Student: How can a binder grip a site that combines an exposed strand, whose backbone needs hydrogen-bond partners, with a helix carrying both positive and negative charges? That is the problem posed by this DUF2249 domain-containing protein from a Vulcanimicrobiota bacterium.

Target sequence: MDNQKRIVRLDNRGLAPPEPMMRILTTIEDFDRDTILVANMDREPIFLFAELHDRGFAYSCDPEIGGGYLLKVYRE

Starting nanobody: QVQLQESGGGLVAAGGSLRLSCAASGNTFGINAMGWYRQAPGKERELVASINRAEIEVYADSVKGRFTISRDNAKNTVYLAMASLKPEDTAVYYCAAKESSSPYSVMLRESDVTYWGQGTQVTVSS

Computed backbone of the complex, before any changes:
Amino acid sequence: MDNQKRIVRLDNRGLAPPEPMMRILTTIEDFDRDTILVANMDREPIFLFAELHDRGFAYSCDPEIGGGYLLKVYRE
Amino acid sequence: QVQLQESGGGLVAAGGSLRLSCAASGNTFGINAMGWYRQAPGKERELVASINRAEIEVYADSVKGRFTISRDNAKNTVYLAMASLKPEDTAVYYCAAKESSSPYSVMLRESDVTYWGQGTQVTVSS
């Protein structure tokens, strides 16, 4: 009954807007409740957060030692 | 028509490492996601890892941090580096590939798999 849990890794460092946001939104389109995105980001994707919420996703975005951010996205 | 050929399986002691390869040949233009499923005796087939042409990687939680998938698009080959192997990793490992029009489609669901390899046995002894 339970689906297998999965981790999707996405490296968005070194990319110019809007590519990081486009990659995230397209990637999570297929997600079920057992899948989590873990993405490396150069900057906090503030404009993405409302779109994630509107699509039924939760998130966390934490700064990393050495610079950048670790974004996690999963279906509520 | 696409053919998938696995290699690199075998017997290894627990804690050991193996590297699986899967080469795709034939008309590979439409192939986007490639990866690995495994099936232990008496168990359902389960995803291990997959990677698409954009090199977005997917892992089963049970292998995260121990297994690494990669691909060489010029050779149409995917690799699975397996480290810290456990007896529960014992299974037949099947290469799988999916056709897709989207470069960002990442999920290699079993029902969507277009091509399967014949499988390679991985046995992890204690």

Tutor: It has to match both backbone geometry and side-chain chemistry. All structures and binding effects here are model predictions, and experiments might disagree. Numbering runs sequentially along each chain, and substitutions are always in the binder.

Initially, the binder's CDR2 and adjoining framework run along target residues Q4 to L10, while CDR3 reaches the target's R23, T26, T27 and D30. Each mutant is built on and compared with the baseline, the best design so far.

Student: What does E57N+S105D do?

Tutor: The modelled interface deteriorates sharply. In CDR2, E57 paired its backbone with target R9; in CDR3, S105 hydrogen-bonded to target D30. The mutant has no reliable pose. Aspartate might repel D30, and asparagine is less suited to strands, but their effects can't be separated.

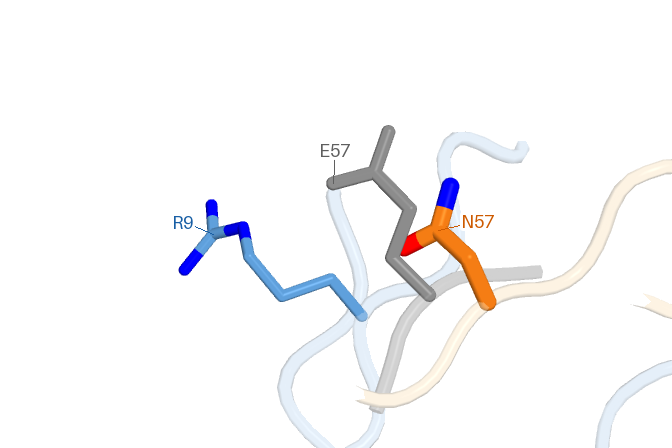
E57N beside target R9, with the old side chain gray, the new one orange and target residues blue. Throughout, dashed lines are the polar contacts of just the one model drawn; the text follows the consensus of the predictions, so the two can differ.

Student: And G30S+S105R?

Tutor: Predicted binding is essentially unchanged. Binder position 30, in CDR1, has no lasting target contact either way. R105 replaces serine's hydrogen bond to target D30 with a salt bridge, a sensible charge match that brings no net gain here.

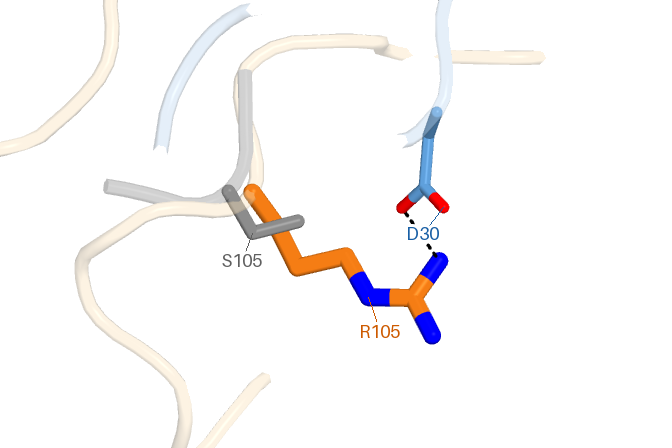
S105R beside target D30.

Student: What about E57P?

Tutor: It is a far poorer predicted binder, with no dependable placement. Proline lacks an amide hydrogen and restricts the backbone, so it probably disrupts the pairing E57 made with target R9.

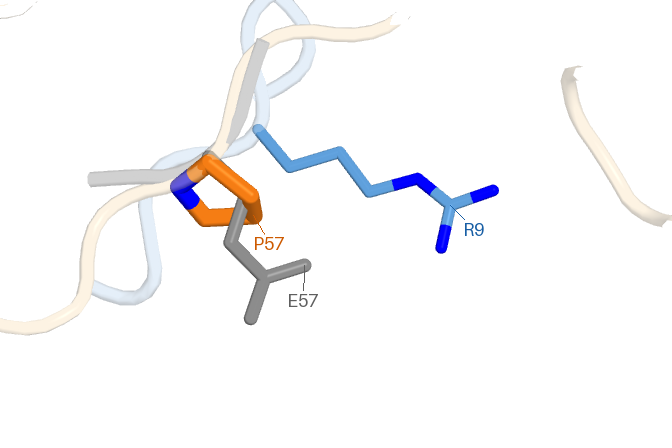
E57P overlaid on the baseline pose, with target R9.

Student: How does V58W fare, in CDR2?

Tutor: It is predicted to destabilize the complex severely. Valine rested against target R6 and V8, whereas the mutant finds no convincing arrangement. Tryptophan is plausibly too bulky to fit beside the target strand.

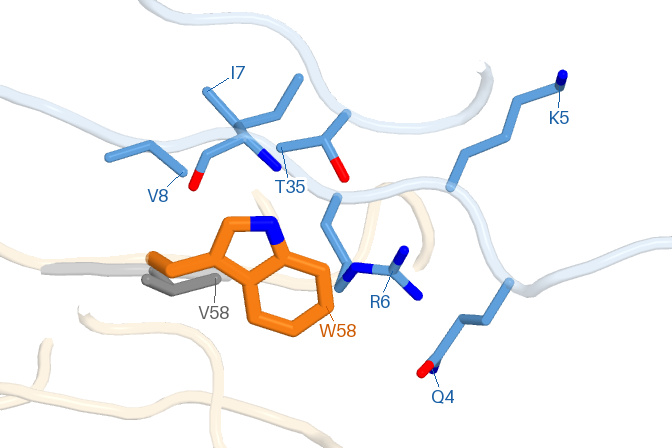
V58W overlaid on the baseline pose, with target Q4 through V8 and T35.

Student: What happens with I56R+R109H?

Tutor: Binding is predicted to be greatly impaired. I56 in CDR2 touched target L10, and R109 in CDR3 hydrogen-bonded to the backbone of target D30. The new pose is uncertain. Placing a charge at a hydrophobic contact could be costly, as could shortening the hydrogen-bond donor.

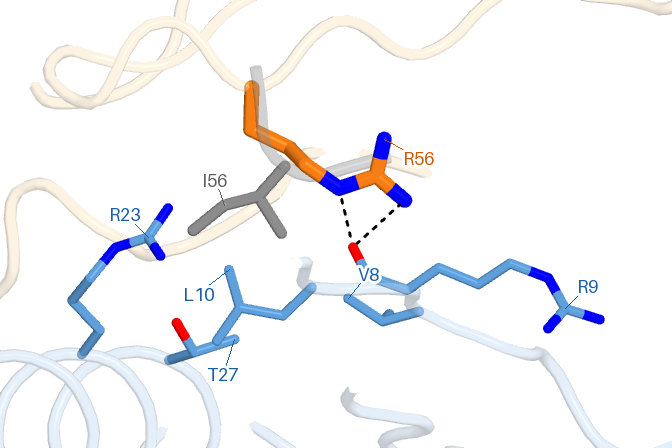
I56R with target V8, R9, L10, R23 and T27.

Student: And E57Y?

Tutor: The modelled interface deteriorates badly, leaving no trustworthy pose. Tyrosine can still make backbone hydrogen bonds, so E57's pairing with target R9 doesn't explain this. Ring bulk or the lost negative charge might contribute.

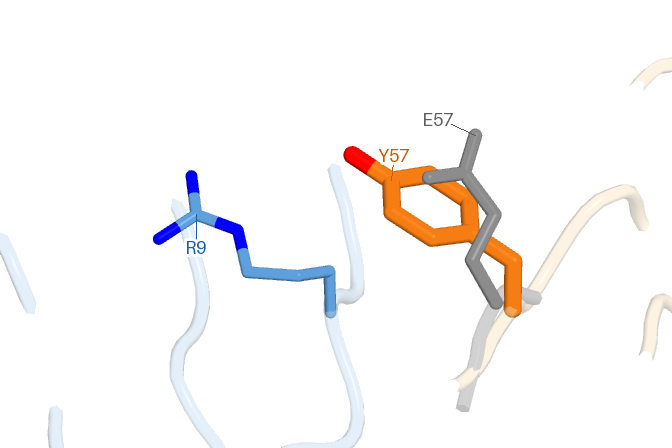
E57Y beside target R9.

Student: What does E57G+Y104S give?

Tutor: A much poorer predicted binder, whose position is unresolved. Glycine may loosen the segment paired with target R9, while serine removes the CDR3 ring that lay against target R23 and T26. Either could be responsible.

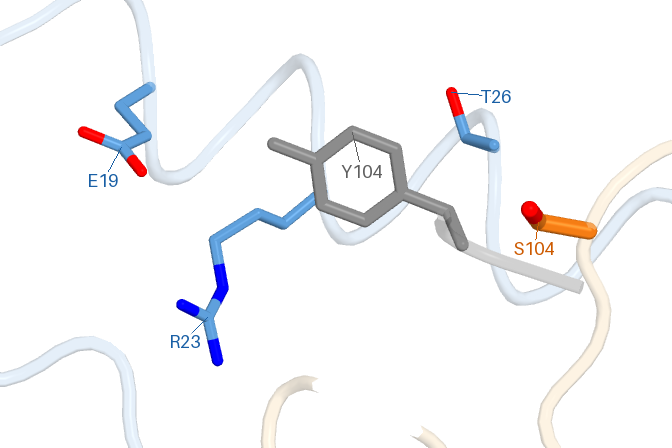
Y104S overlaid on the baseline pose, with target E19, R23 and T26.

Student: How about E55G, in CDR2?

Tutor: The prediction hardly moves. Neither residue steadily contacts the target, which may explain the tolerance, although binder Y104 loses its packing against target R23. The starting design remains the baseline.

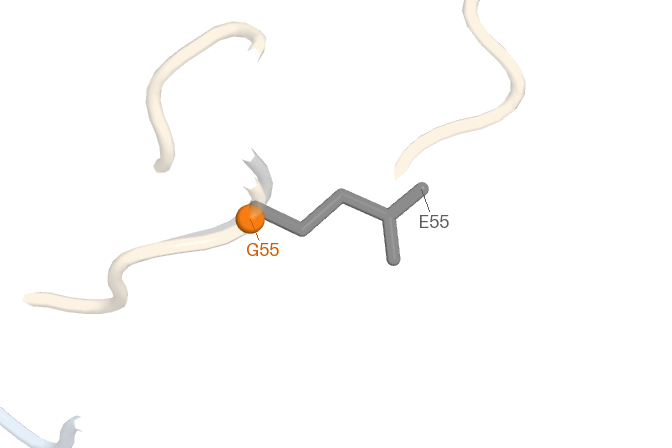
E55G, with no target residue near enough to draw.

Student: And V58P?

Tutor: It is predicted to impair binding. Valine's packing against target R6 and V8 gives way to an uncertain pose. Position 58 lies between binder residues that pair with the target backbone, and proline may distort that stretch.

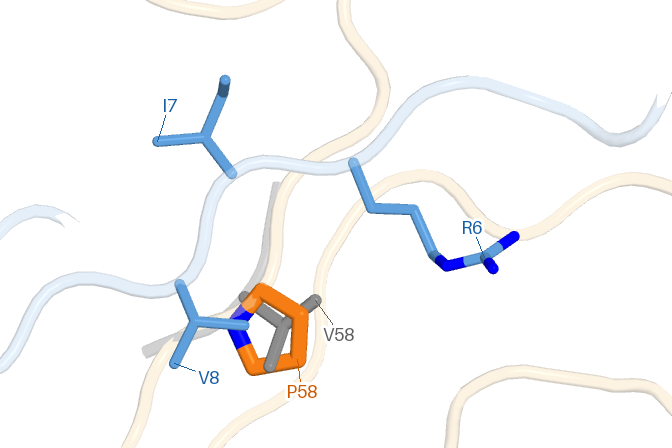
V58P overlaid on the baseline pose, with target R6, I7 and V8.

Student: What does E110A do, in CDR3?

Tutor: The modelled interface improves greatly, making this the new baseline. Neither glutamate nor alanine holds a target contact, but binder L108 gains packing and a backbone hydrogen bond with target R6. Meanwhile, binder V58, V106 and M107 lose packing against target R6, T27 and D30, respectively. The effect seems indirect: removing the acid may let CDR3 settle differently.

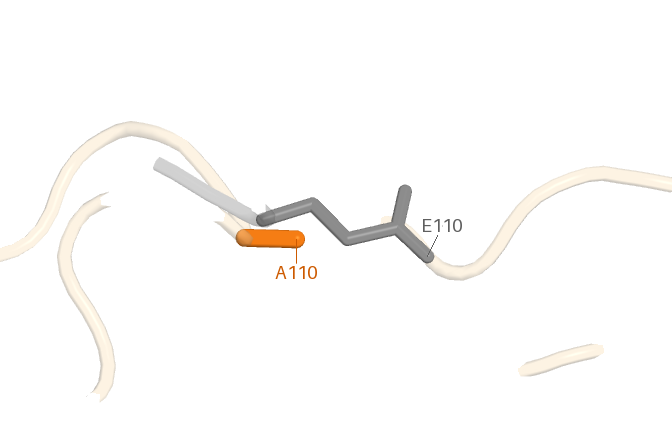
E110A, with no target residue near enough to draw.

Student: From there, what about Y59F+Y104W?

Tutor: Predicted binding stays about level, so neither substitution is kept. F59 in CDR2 retains tyrosine's backbone pairing with target I7 but loses its packing against R9. W104 covers target R23 and T26 as tyrosine did. Other aromatic rings appear acceptable at these positions.

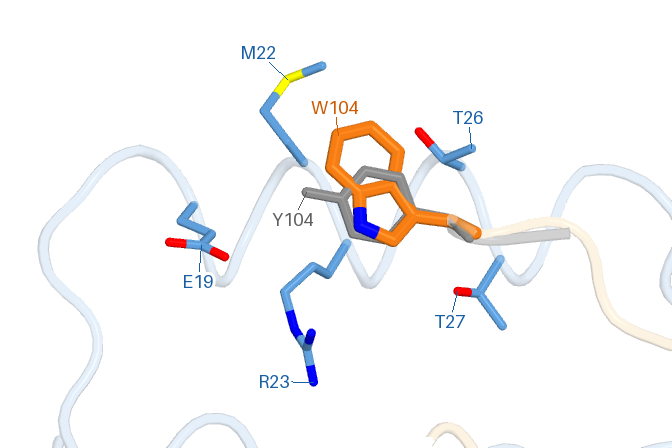
Y104W with target E19, M22, R23, T26 and T27.

Student: And I56F+L108F?

Tutor: The pair is predicted to destabilize the complex strongly. I56 lay against target L10 and T27, while L108 touched target R6 and T35 and hydrogen-bonded to R6. No reliable pose remains. Rigid rings may fit poorly where branched aliphatic chains did, though either substitution could dominate.

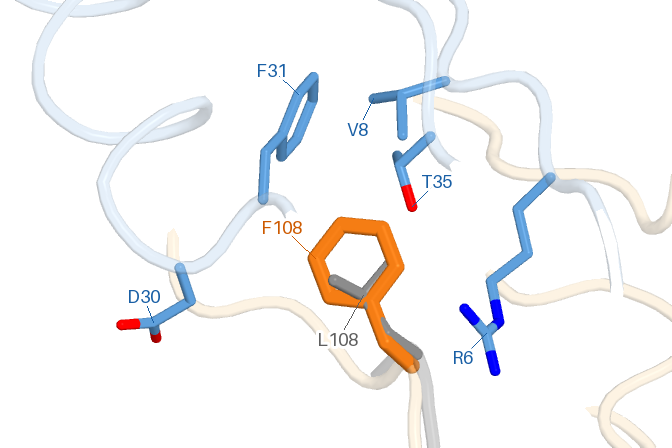
L108F overlaid on the baseline pose, with target R6, V8, D30, F31 and T35.

Student: What comes of E57Q+S105R?

Tutor: It is a better predicted binder and becomes the baseline. Q57 preserves the backbone pairing with target R9. S105 had no steady contact by this stage, whereas R105 forms a salt bridge with target E29 and hydrogen-bonds to the backbone of target T26. Binder Y104 also gains a backbone hydrogen bond with target T27. Arginine suits this acidic patch, but its earlier appearance brought no gain, so the credit stays with the pair.

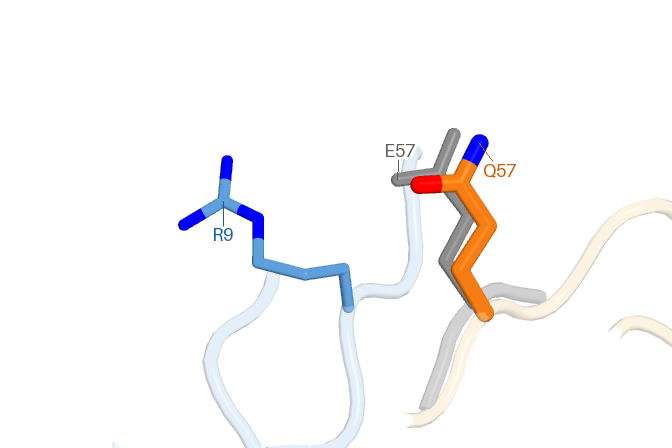
E57Q beside target R9.

Student: How does I31V+R105K compare?

Tutor: It is predicted to stabilize the complex, and both substitutions join the baseline. Binder position 31, in CDR1, stays without steady contact. K105 trades arginine's hydrogen bond to target T26 for packing, and forms salt bridges with target D30 as well as E29. Binder A54 gains a backbone hydrogen bond with target R23. Lysine may sit better between the acids, though V31 could help indirectly.

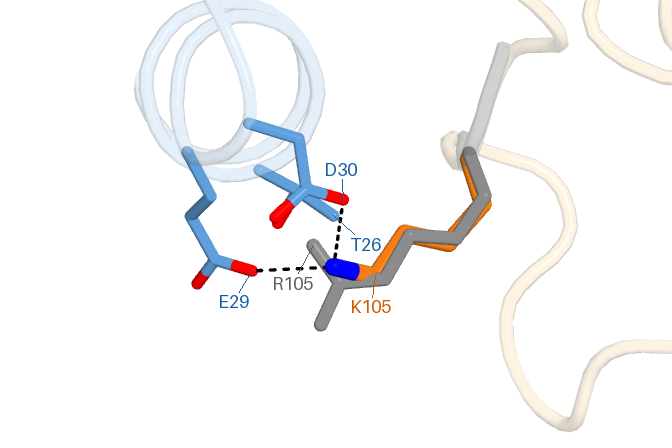
R105K with target T26, E29 and D30.

Student: What about I56F+V58I?

Tutor: The modelled interface deteriorates steeply. I56 met target L10 and V58 met target V8, but the mutant can't be placed with confidence. Both side chains grow, suggesting crowding despite their hydrophobic character. Isoleucine's own effect remains unknown.

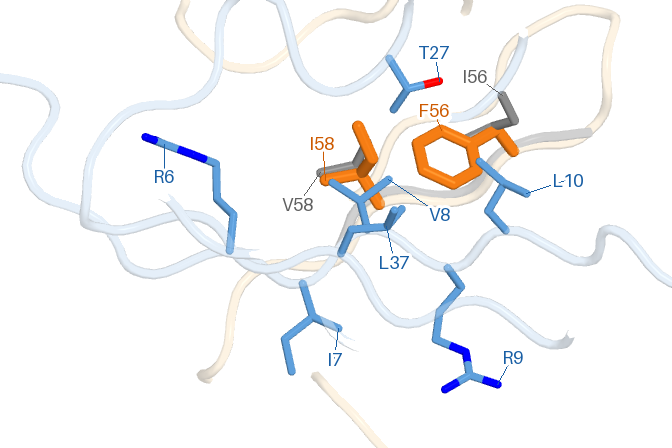
I56F+V58I overlaid on the baseline pose, with target R6 through L10, T27 and L37.

Student: And Q57V+Y104H?

Tutor: This is a poorer predicted binder. V57 still pairs with the backbone of target R9. H104 keeps tyrosine's packing on target R23 and T26 but loses the contact with M22 and the hydrogen bonds with E19 and T27. Binder A54, Y59 and K105 also lose contacts with target R23, R9 and T26, respectively. The smaller ring probably spans less of the helix, although valine may share the blame.

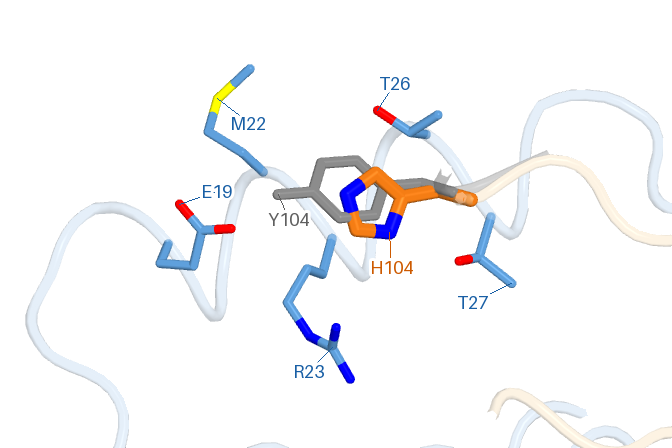
Y104H with target E19, M22, R23, T26 and T27.

Student: What does K105R+L108K do?

Tutor: It is predicted to impair binding severely. R105 keeps the salt bridge to target E29 but loses lysine's contacts with T26 and D30. K108 still packs against target R6, gaining hydrogen bonds with R6 and D30 and a salt bridge to D30, but gives up leucine's contact with target F31. Binder Y104 loses its hydrogen bonds to target E19 and T27, and binder A60 leaves target Q4. The new polar contacts apparently don't repay these losses.

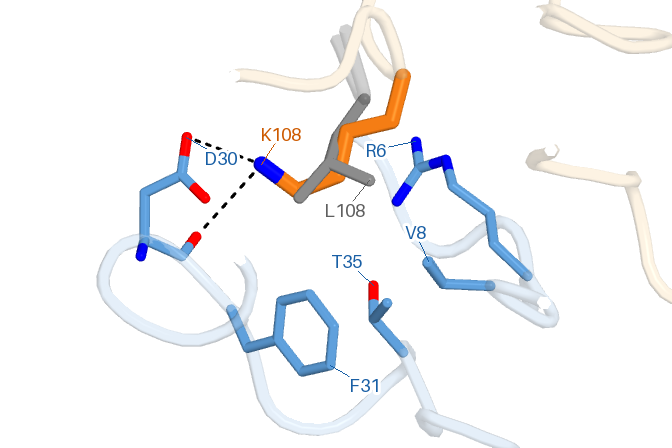
L108K with target R6, V8, D30, F31 and T35.

Student: And I56L+R109Q?

Tutor: The complex is predicted to be far less stable, with no credible pose. I56 packed against target L10, and leucine branches differently. R109, despite sitting near the positive target R6, hydrogen-bonded to the backbone of target D30 and formed a salt bridge with D32, which neutral glutamine cannot do. Either change might matter.

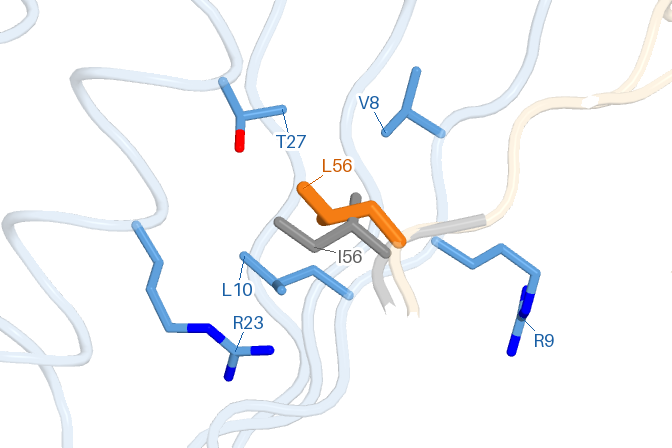
I56L with target V8, R9, L10, R23 and T27.

Student: Which design comes out best overall?

Tutor: The one carrying I31V+E57Q+R105K's lysine in place of the original S105, together with E110A. Relative to the start, that is I31V+E57Q+S105K+E110A, a far better predicted binder with a confidently modelled interface.

Final sequence: QVQLQESGGGLVAAGGSLRLSCAASGNTFGVNAMGWYRQAPGKERELVASINRAEIQVYADSVKGRFTISRDNAKNTVYLAMASLKPEDTAVYYCAAKESSSPYKVMLRASDVTYWGQGTQVTVSS

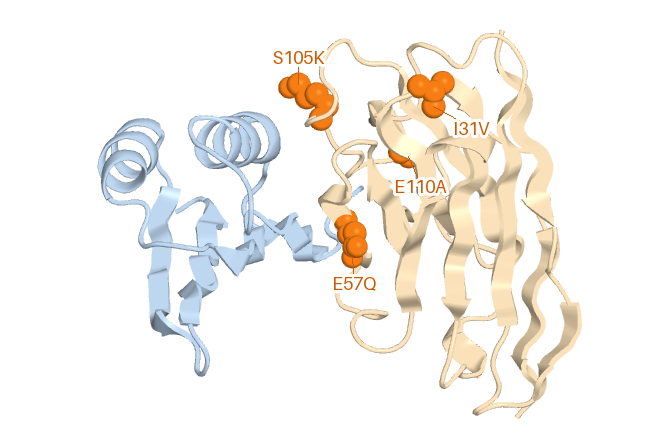
The final complex, with the target pale blue, the binder pale orange and side chains that differ from the start as orange spheres.

Student: So what does this target want from a binder?

Tutor: The predictions favor backbone pairing from binder positions 57, 59 and 61 to target R9, I7 and K5, supported by framework contacts around target Q4. Glutamine fits at 57 and an aromatic ring at 59. Compact, branched I56 and V58 suit target L10 and V8.

In CDR3, they favor a large aromatic at 104 along the target helix, lysine at 105 facing target E29 and D30, leucine at 108 against target R6 and F31, and arginine at 109 near target D32. Alanine is preferred to glutamate at 110, even without direct contact.

They argue against proline at 57 or 58, tyrosine at 57 and tryptophan at 58. More tentatively, because these substitutions came in pairs, avoid replacing I56, L108 or R109, shrinking Y104, or placing an acid at 105.